# Binder design against a DUF1840 domain-containing protein from Pseudomonadota

Target sequence: MIITFKSRATADTIMFGDVAKDLLSLMGKAFEPRGIITLEQLPDAIARLREAAERSRAAQRGQPEPDDVDPARAPVPVSLAQRAVPLIEQLERSLRASQPVIWES

Starting binder sequence: GEEEEEEEEYSERARMIVRAMYSRASRFLRSIDPEAAKMLKIIYEKYRGKGPFRLIEAMRNLARQYVGEDEKDQEIIRAIEYDLEALEEELEAQ

Modelled complex:
């Protein structure tokens, strides 16, 4: 399953459905074949993805406080954080252009 | 001829830039995730009729999903951004 994220402000961001599902969950969205991230939702969505990506990168870099990461709280996989980068950029450009972001299969 | 038959046709130089980027991104993705390389090919074929900017940016957005923070991967993204910049200059120069 392939999910395409679209915005009038940007080119499409295309990814596998399992990756898209995880990123949508991080943004607080249910995984559906079609949906929208509204202008009002964009700042929070961006912040959530950035925080998840930074947590994953910090954990991989061997941060000096290993107990800071709650073992019961699963870290975002490094590959997922990397895959979020172009979607984050799309969301940021869309916010600056006052455009929502939609997704569809 | 005077006019191109299809709207999506671009100059030889723009086509060369897009092809070079595809080759670079494809090599990178094959070394990391063969399924991502297959998706890149699908994007290349799907968007080649939509104009070079939409195509090259869609390919960039896929490749960047796999680029890490190490210098080797960052060199690849810089090369891709250079190709996008060269394409912009080519199309502005007409």
């Amino acid at each position: 399953m392939i999910i395409t994220f679209k915005s009038r402000a940007t080119a499409d961001t295309i990814m596998f459905g399992d990756v898209a599902k995880d990123l949508l969950s991080l943004m607080g969205k249910a995984f559906e074949p079609r949906g929208i991230i509204t202008l009002e939702q964009l700042p929070d969505a961006i912040a959530r993805l950035r925080e998840a990506a930074e947590r994953s990168r910090a954990a991989q870099r061997g941060q000096p406080e290993p107990d800071d990461v709650d073992p019961a709280r699963a870290p975002v996989p490094v590959s997922l954080a990397q895959r979020a980068v172009p979607l984050i950029e799309q969301l940021e450009r869309s916010l600056r252009a006052s455009q929502p972001v939609i997704w569809e299969s | 001829g005077e006019e191109e038959e299809e709207e999506e046709e671009y100059s030889e130089r723009a086509r060369m830039i897009v092809r070079a980027m595809y080759s670079r991104a494809s090599r990178f993705l094959r070394s990391i995730d063969p399924e991502a390389a297959k998706m890149l090919k699908i994007i290349y074929e799907k968007y080649r009729g939509k104009g070079p900017f939409r195509l090259i940016e869609a390919m960039r957005n896929l490749a960047r999903q796999y680029v890490g923070e190490d210098e080797k991967d960052q060199e690849i993204i810089r090369a891709i951004e250079y190709d996008l910049e060269a394409l912009e200059e080519e199309l502005e120069a007409q």

All structures and shifts in binding described here come from computation, and none has been checked by experiment.

## The Arg83 region and the strand face

With Gln65→Lys + Gly68→Glu, the binder's predicted affinity is far lower than at the start. In the starting design, Gln65 on helix 3 hydrogen-bonds to the backbone of the target's Ile14 and lies against its Met15, Arg83 and Pro86, while Gly68 in the following loop grazes target Gln82. The new design cannot be placed reliably. Lysine may sit poorly beside Arg83, or the loop may need glycine's flexibility.

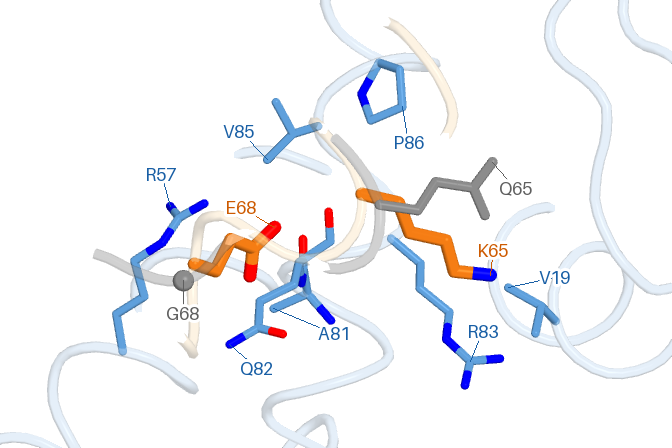
Gln65→Lys + Gly68→Glu laid onto the earlier pose near target Gln82, Arg83 and Pro86, with old side chains gray, new ones orange and target residues blue. In every panel, a dashed line is a polar contact in that particular model; a bond that most other predictions lack is treated as absent in the text.

Met39→Leu + Leu91→Ile is expected to be a much stronger binder, and it becomes the running best. On helix 2, Leu39 keeps methionine's contacts with the target's Ile2, Ile14 and Phe16 but gives up Met15. Binder Arg54 and Asn61 also gain hydrogen bonds, to the target's Thr10 backbone and Thr13 respectively. Position 91 has no lasting target contact, so a plausible explanation is that the less flexible leucine suits this hydrophobic strand face, although neither change is tested alone.

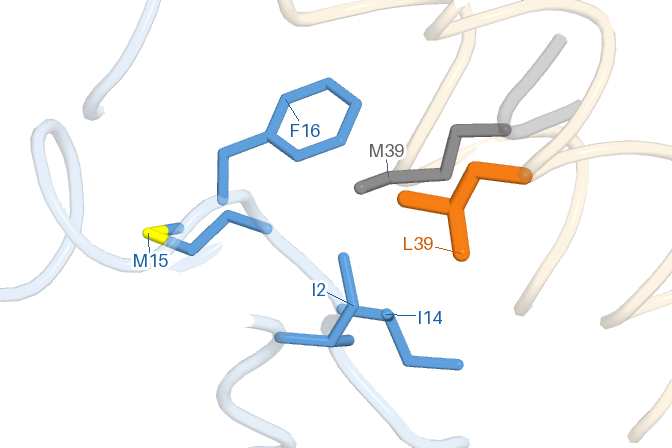
Met39→Leu beside target Ile2, Ile14, Met15 and Phe16.

For Gln65→Asp + Tyr66→Phe, predicted binding is sharply reduced. No dependable pose emerges. Aspartate is shorter than glutamine and lacks its amide hydrogen-bond donor, so it probably cannot keep the bond to the target's Ile14 backbone. Phenylalanine also removes the hydroxyl from a binder ring that rests against target Arg83.

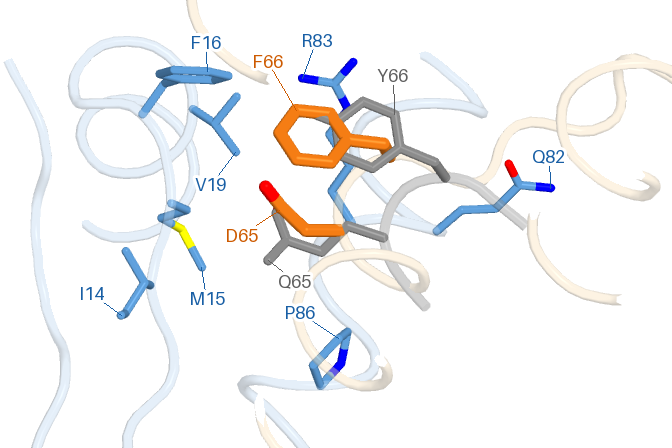
Gln65→Asp + Tyr66→Phe near target Ile14, Met15 and Arg83.

## Asp12, Pro86 and Glu89

The predicted effect of Asn61→Glu + Arg64→Asn is strongly negative. In the running best, Asn61 hydrogen-bonds to the target's Asp12 backbone and Thr13, and Arg64 forms a salt bridge with target Glu89. The new design has no trustworthy placement. Adding a negative charge and removing a positive one seems a poor match for this acidic neighborhood.

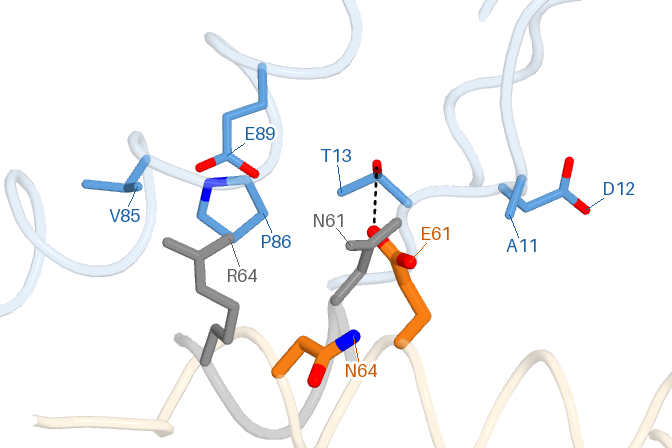
Asn61→Glu + Arg64→Asn near target Asp12, Thr13, Pro86 and Glu89.

Arg60→Pro + Arg64→Ser is expected to be a far weaker binder. Both arginines pair with the target's Glu89, and neither replacement can form a salt bridge. Proline also lacks the backbone NH that helical hydrogen bonding needs and may distort helix 3. The resulting pose is too uncertain to separate these effects.

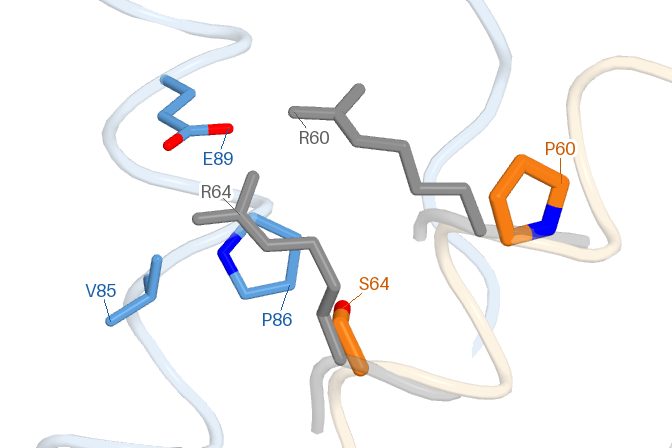
Arg60→Pro + Arg64→Ser near target Val85, Pro86 and Glu89.

## The strand face and the helix beside it

Ala36→Lys + Tyr47→Phe gives a much lower predicted affinity. Lys36 lies against the target's Phe16, which alanine only grazes, and gains a salt bridge to its Asp18. Phe47 still touches target Ile14 but has no hydroxyl to hydrogen-bond to Asp12. The binder shifts, and its Leu39 and Ile43 leave Ile14 for contacts at the target's N-terminus. The new salt bridge apparently cannot make up for this rearrangement.

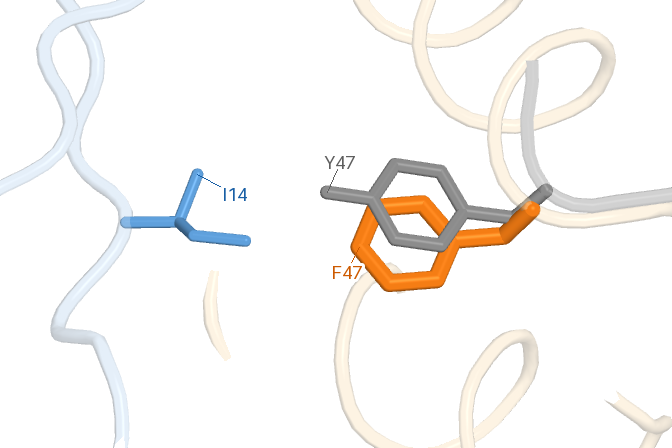
Tyr47→Phe beside target Ile14, with the old binder laid onto the new pose.

Predicted binding is greatly reduced by Ala36→Thr + Arg60→Trp. Thr36 makes fuller contact with the target's Phe16 than alanine does, but Trp60 finds no lasting partner. Arg60 has a salt bridge to target Glu89, albeit near the like charge of target Arg93. Losing that bridge may be the cost, though a larger residue at position 36 could also contribute.

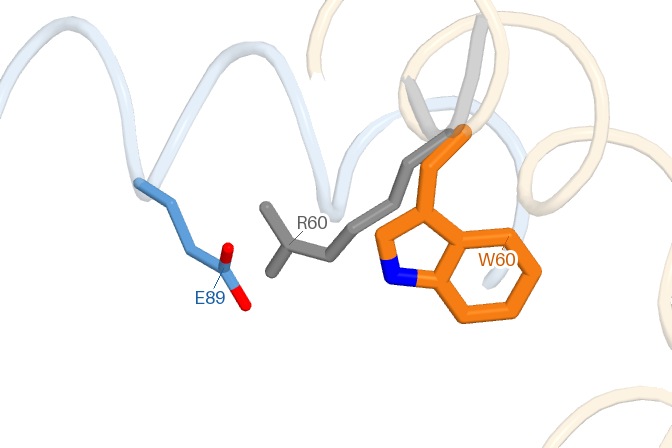
Arg60→Trp beside target Glu89.

Leu62→Met + Arg64→Ala is expected to be a weaker binder. Met62 stays at the margin of the interface, brushing the target's Ile14 and now Phe16. Ala64 touches target Pro86 but gives up the Glu89 salt bridge and a backbone hydrogen bond to target Gln82. A single methyl group probably offers too little in return.

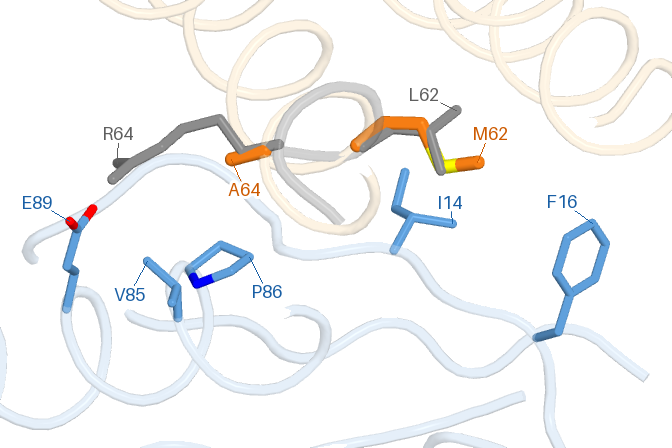
Leu62→Met + Arg64→Ala near target Ile14, Phe16, Pro86 and Glu89.

With Ile43→Arg + Arg64→Leu, the predicted effect is heavily negative. The complex cannot be modelled reliably. Binder Ile43 rests on the target's Ile14, where a long, charged arginine is likely to be out of place. Leu64 cannot pair with target Glu89, but its share of the loss is unknown.

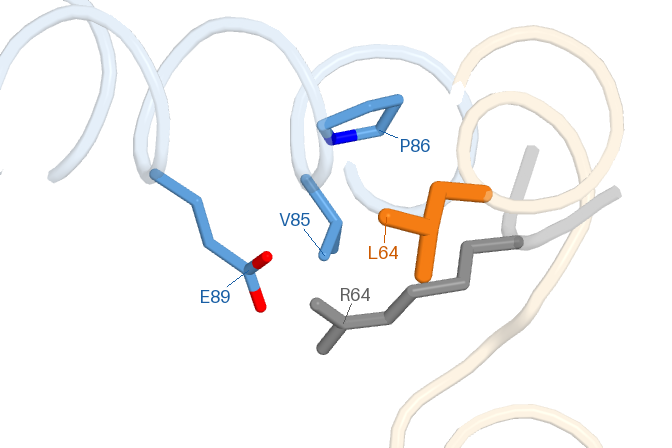
Arg64→Leu near target Val85, Pro86 and Glu89.

Predicted affinity is far lower for Leu39→Val + Arg60→His. This design also lacks a credible pose. Valine may be too short to span the target's Ile2, Ile14 and Phe16 as leucine does. Histidine, shorter than arginine and mostly neutral, is unlikely to sustain the salt bridge to target Glu89.

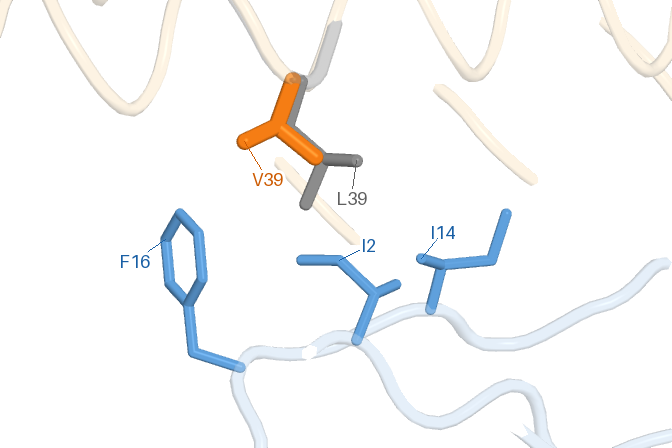
Leu39→Val laid onto the earlier pose, beside target Ile2, Ile14 and Phe16.

## The target surface under binder helix 3

Arg60→Lys + Gln65→Lys greatly reduces predicted binding. Lys60 keeps the charge that could pair with the target's Glu89, while Lys65 replaces the neutral amide bonded to its Ile14 backbone with a positive charge near its Arg83. As with the earlier Lys65 design, no reliable pose is found. That points toward position 65, without showing that Lys60 is harmless.

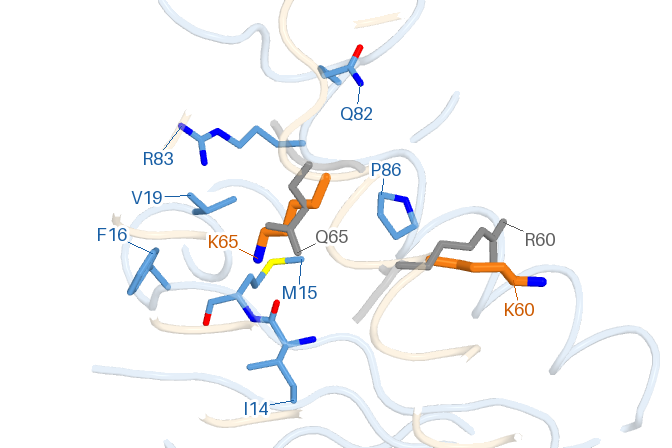
Arg60→Lys + Gln65→Lys laid onto the earlier pose, near target Ile14, Arg83 and Pro86.

Asn61→Leu + Gln65→Leu is expected to be a much weaker binder. The two amides hydrogen-bond to the target's backbone at Asp12 and Ile14, and leucine side chains can form neither bond. The binder's placement becomes uncertain, suggesting that these polar contacts help align helix 3 with the strand.

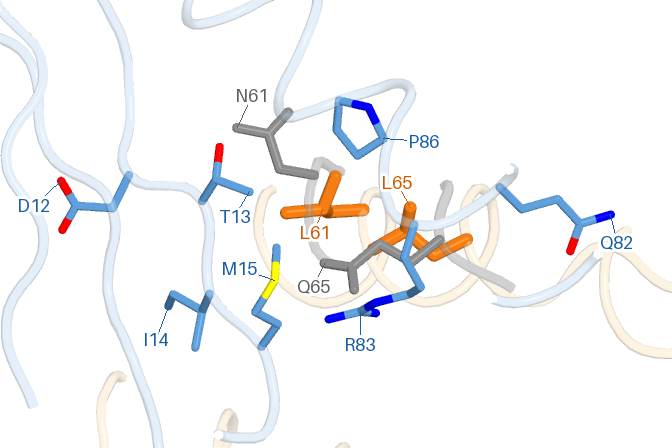
Asn61→Leu + Gln65→Leu near target Asp12, Thr13, Ile14 and Pro86.

For Leu62→Ser + Tyr66→Trp, predicted affinity is lower. Trp66 keeps the contact with the target's Arg83 and extends to its Val78, while Ser62 loses leucine's faint touch on its Ile14. Elsewhere, binder Gln65 gains a hydrogen bond to Arg83 and binder Ile42 takes over from Leu39 against target Ile2, but the bond from binder Arg54 to target Thr10 disappears. These mixed contacts give no clear cause, though serine may weaken the binder's own packing.

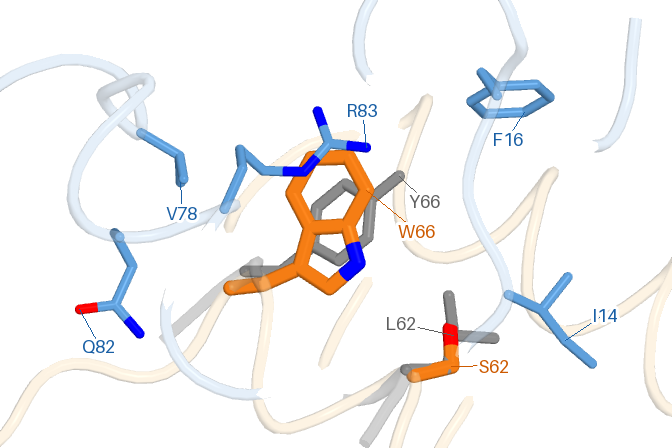
Leu62→Ser + Tyr66→Trp near target Ile14, Val78 and Arg83.

Predicted binding is greatly improved by Ala58→Val + Arg64→Ile, which becomes the running best and carries Leu39 and Ile91 forward. Ala58 only skims the target's Ala11 and Asp12, whereas Val58 reaches its Ile14. Ile64 sits against target Pro86, giving up the Glu89 salt bridge and the backbone bond to Gln82. The hydrogen bonds to target Thr10 and Thr13 also go. Closer nonpolar packing seems to outweigh these polar losses, but the credit belongs to the pair.

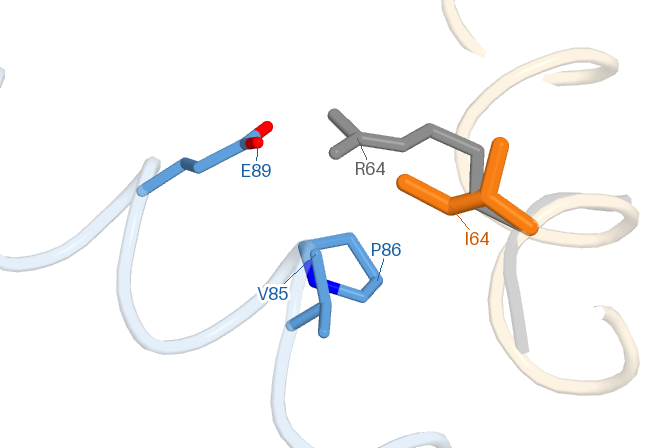
Arg64→Ile near target Val85, Pro86 and Glu89.

The predicted effect of Leu62→Val + Gln65→Met is negative. Val62, like leucine, only brushes the target's Ile14. Met65 preserves the contacts with target Met15, Arg83 and Pro86, and its backbone hydrogen-bonds to Arg83, but the bond to the Ile14 backbone is gone. Binder Glu35 also settles against target Phe16. Filling glutamine's space appears insufficient without its amide, though valine's weaker preference for helices may matter too.

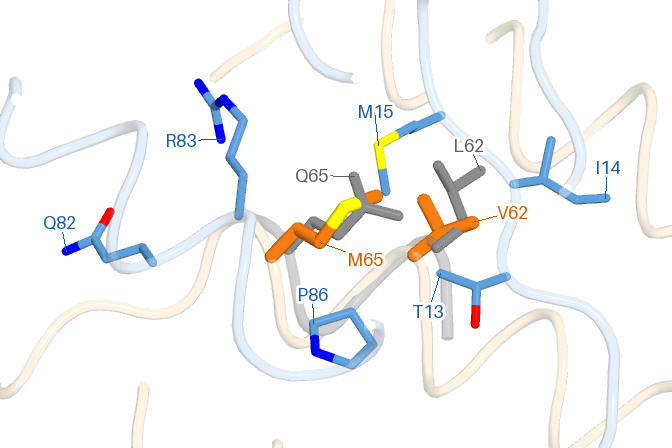
Leu62→Val + Gln65→Met near target Ile14, Met15, Arg83 and Pro86.

Ile64→Arg + Ala86→Glu is expected to be a weaker binder than the running best. Arg64 regains the salt bridge to the target's Glu89 but loses the contact with its Pro86. The binder's position 86, on helix 4, has no lasting target contact as either residue. This suggests that isoleucine's packing is worth more here than the salt bridge, provided Glu86 has little effect on the binder's fold.

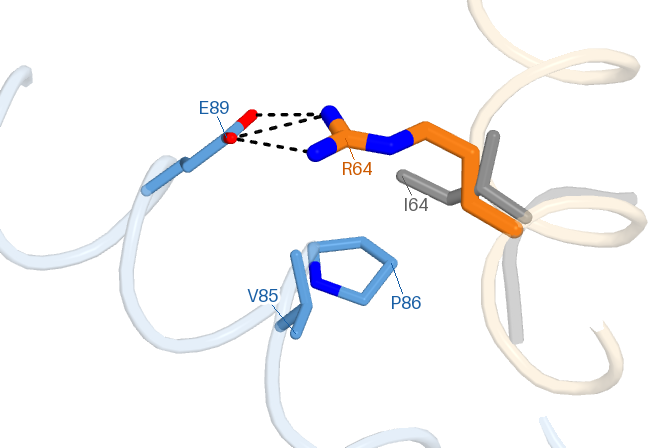
Ile64→Arg near target Val85, Pro86 and Glu89.

## The binder's periphery and helix 2

With Glu6→Leu + Lys38→Arg, predicted binding is essentially unchanged, and the running best stays. Neither position, one in the binder's N-terminal loop and the other on helix 2, keeps a contact with the target before or after. That probably explains the tolerance.

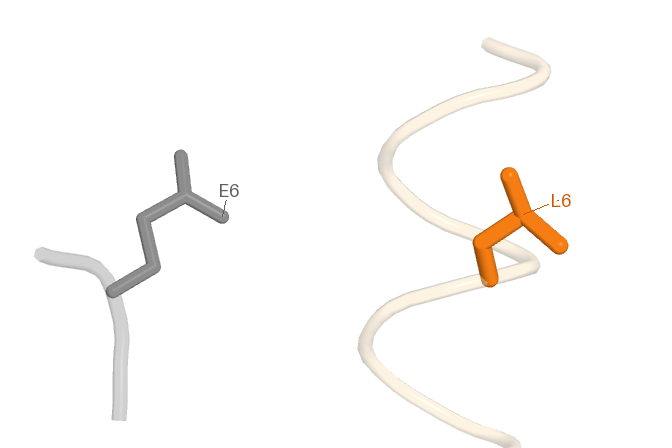
Glu6→Leu, with the old binder laid onto the new pose and no target residue close enough to draw.

Predicted affinity is much lower with Glu35→Leu + Leu39→Lys. Binder Glu35 only grazes the target's Phe16, whereas Leu39 sits amid its Ile2, Ile14 and Phe16. No convincing pose remains. Burying a lysine charge in that nonpolar patch is the likelier cause, although the two changes are not separated.

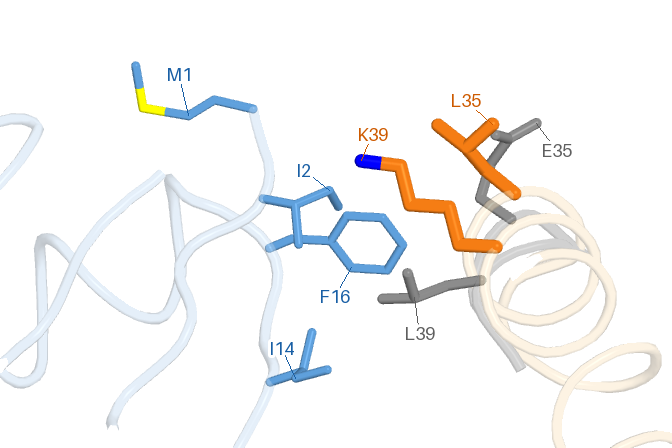
Glu35→Leu + Leu39→Lys laid onto the earlier pose, near target Ile2, Ile14 and Phe16.

The predicted effect of Ile43→Thr + Arg54→Lys is about neutral, and neither change is carried forward. Thr43 only skims the target's Ile14, and Lys54 loses arginine's contact with its Ala11, while binder Val58 gains a contact with its Asp12. Both positions appear to have some leeway, with position 43 accepting a smaller, uncharged side chain.

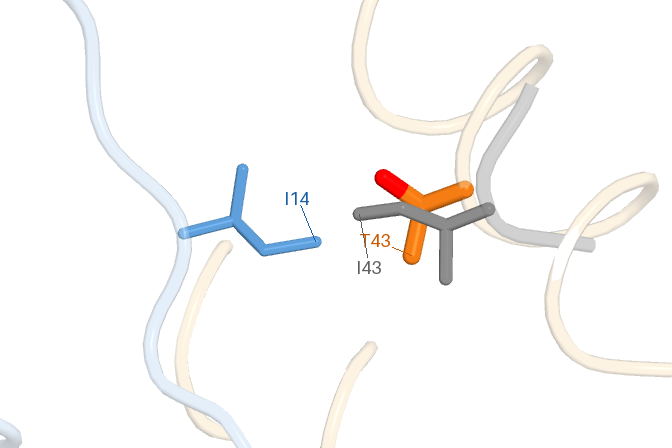
Ile43→Thr beside target Ile14.

## The interface as a whole

The best design overall differs from the start by Met39→Leu + Ala58→Val + Arg64→Ile + Leu91→Ile. It is expected to be a far stronger binder than the starting design, and its interface is modelled with confidence.

Final binder sequence: GEEEEEEEEYSERARMIVRAMYSRASRFLRSIDPEAAKLLKIIYEKYRGKGPFRLIEVMRNLAIQYVGEDEKDQEIIRAIEYDLEALEEEIEAQ

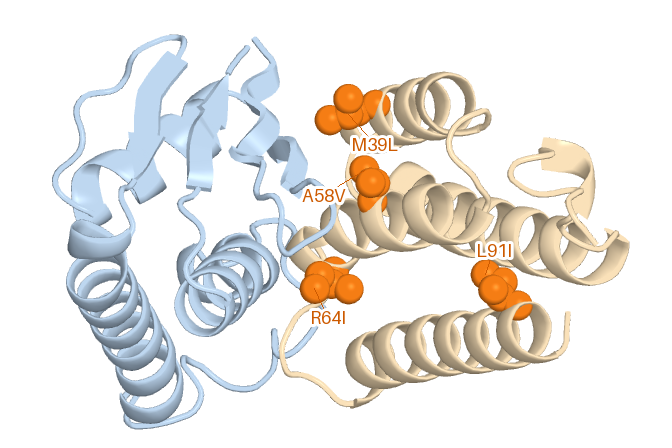
The whole final complex, with the target pale blue, the binder pale orange and the side chains that differ from the start as orange spheres.

Because the changes come in pairs, preferences at single positions are inferences. The predictions favor nonpolar cover for the target's Ile2, Ile14 and Phe16. Binder Leu39 spans this patch, with Ile43 and Val58 against Ile14. Designs with valine or lysine at 39, or arginine at 43, fare badly, while threonine at 43 is tolerated.

Along the target's strand, the predictions favor neutral hydrogen-bonding side chains: binder Asn61 for the Asp12 backbone, Gln65 for the Ile14 backbone and Tyr47 for Asp12. Every design that replaces one of these with a charged or nonpolar residue has lower predicted affinity.

On the target's helix, they favor binder Ile64 against Pro86, Arg60 paired with Glu89 and Tyr66 against Arg83. Position 64 seems to need a well-fitting nonpolar side chain, since alanine and leucine bring no predicted gain in the pairs tried. The predictions also favor keeping binder Ala36 and Leu62, avoiding proline within helix 3, and not trading nonpolar packing for an extra salt bridge.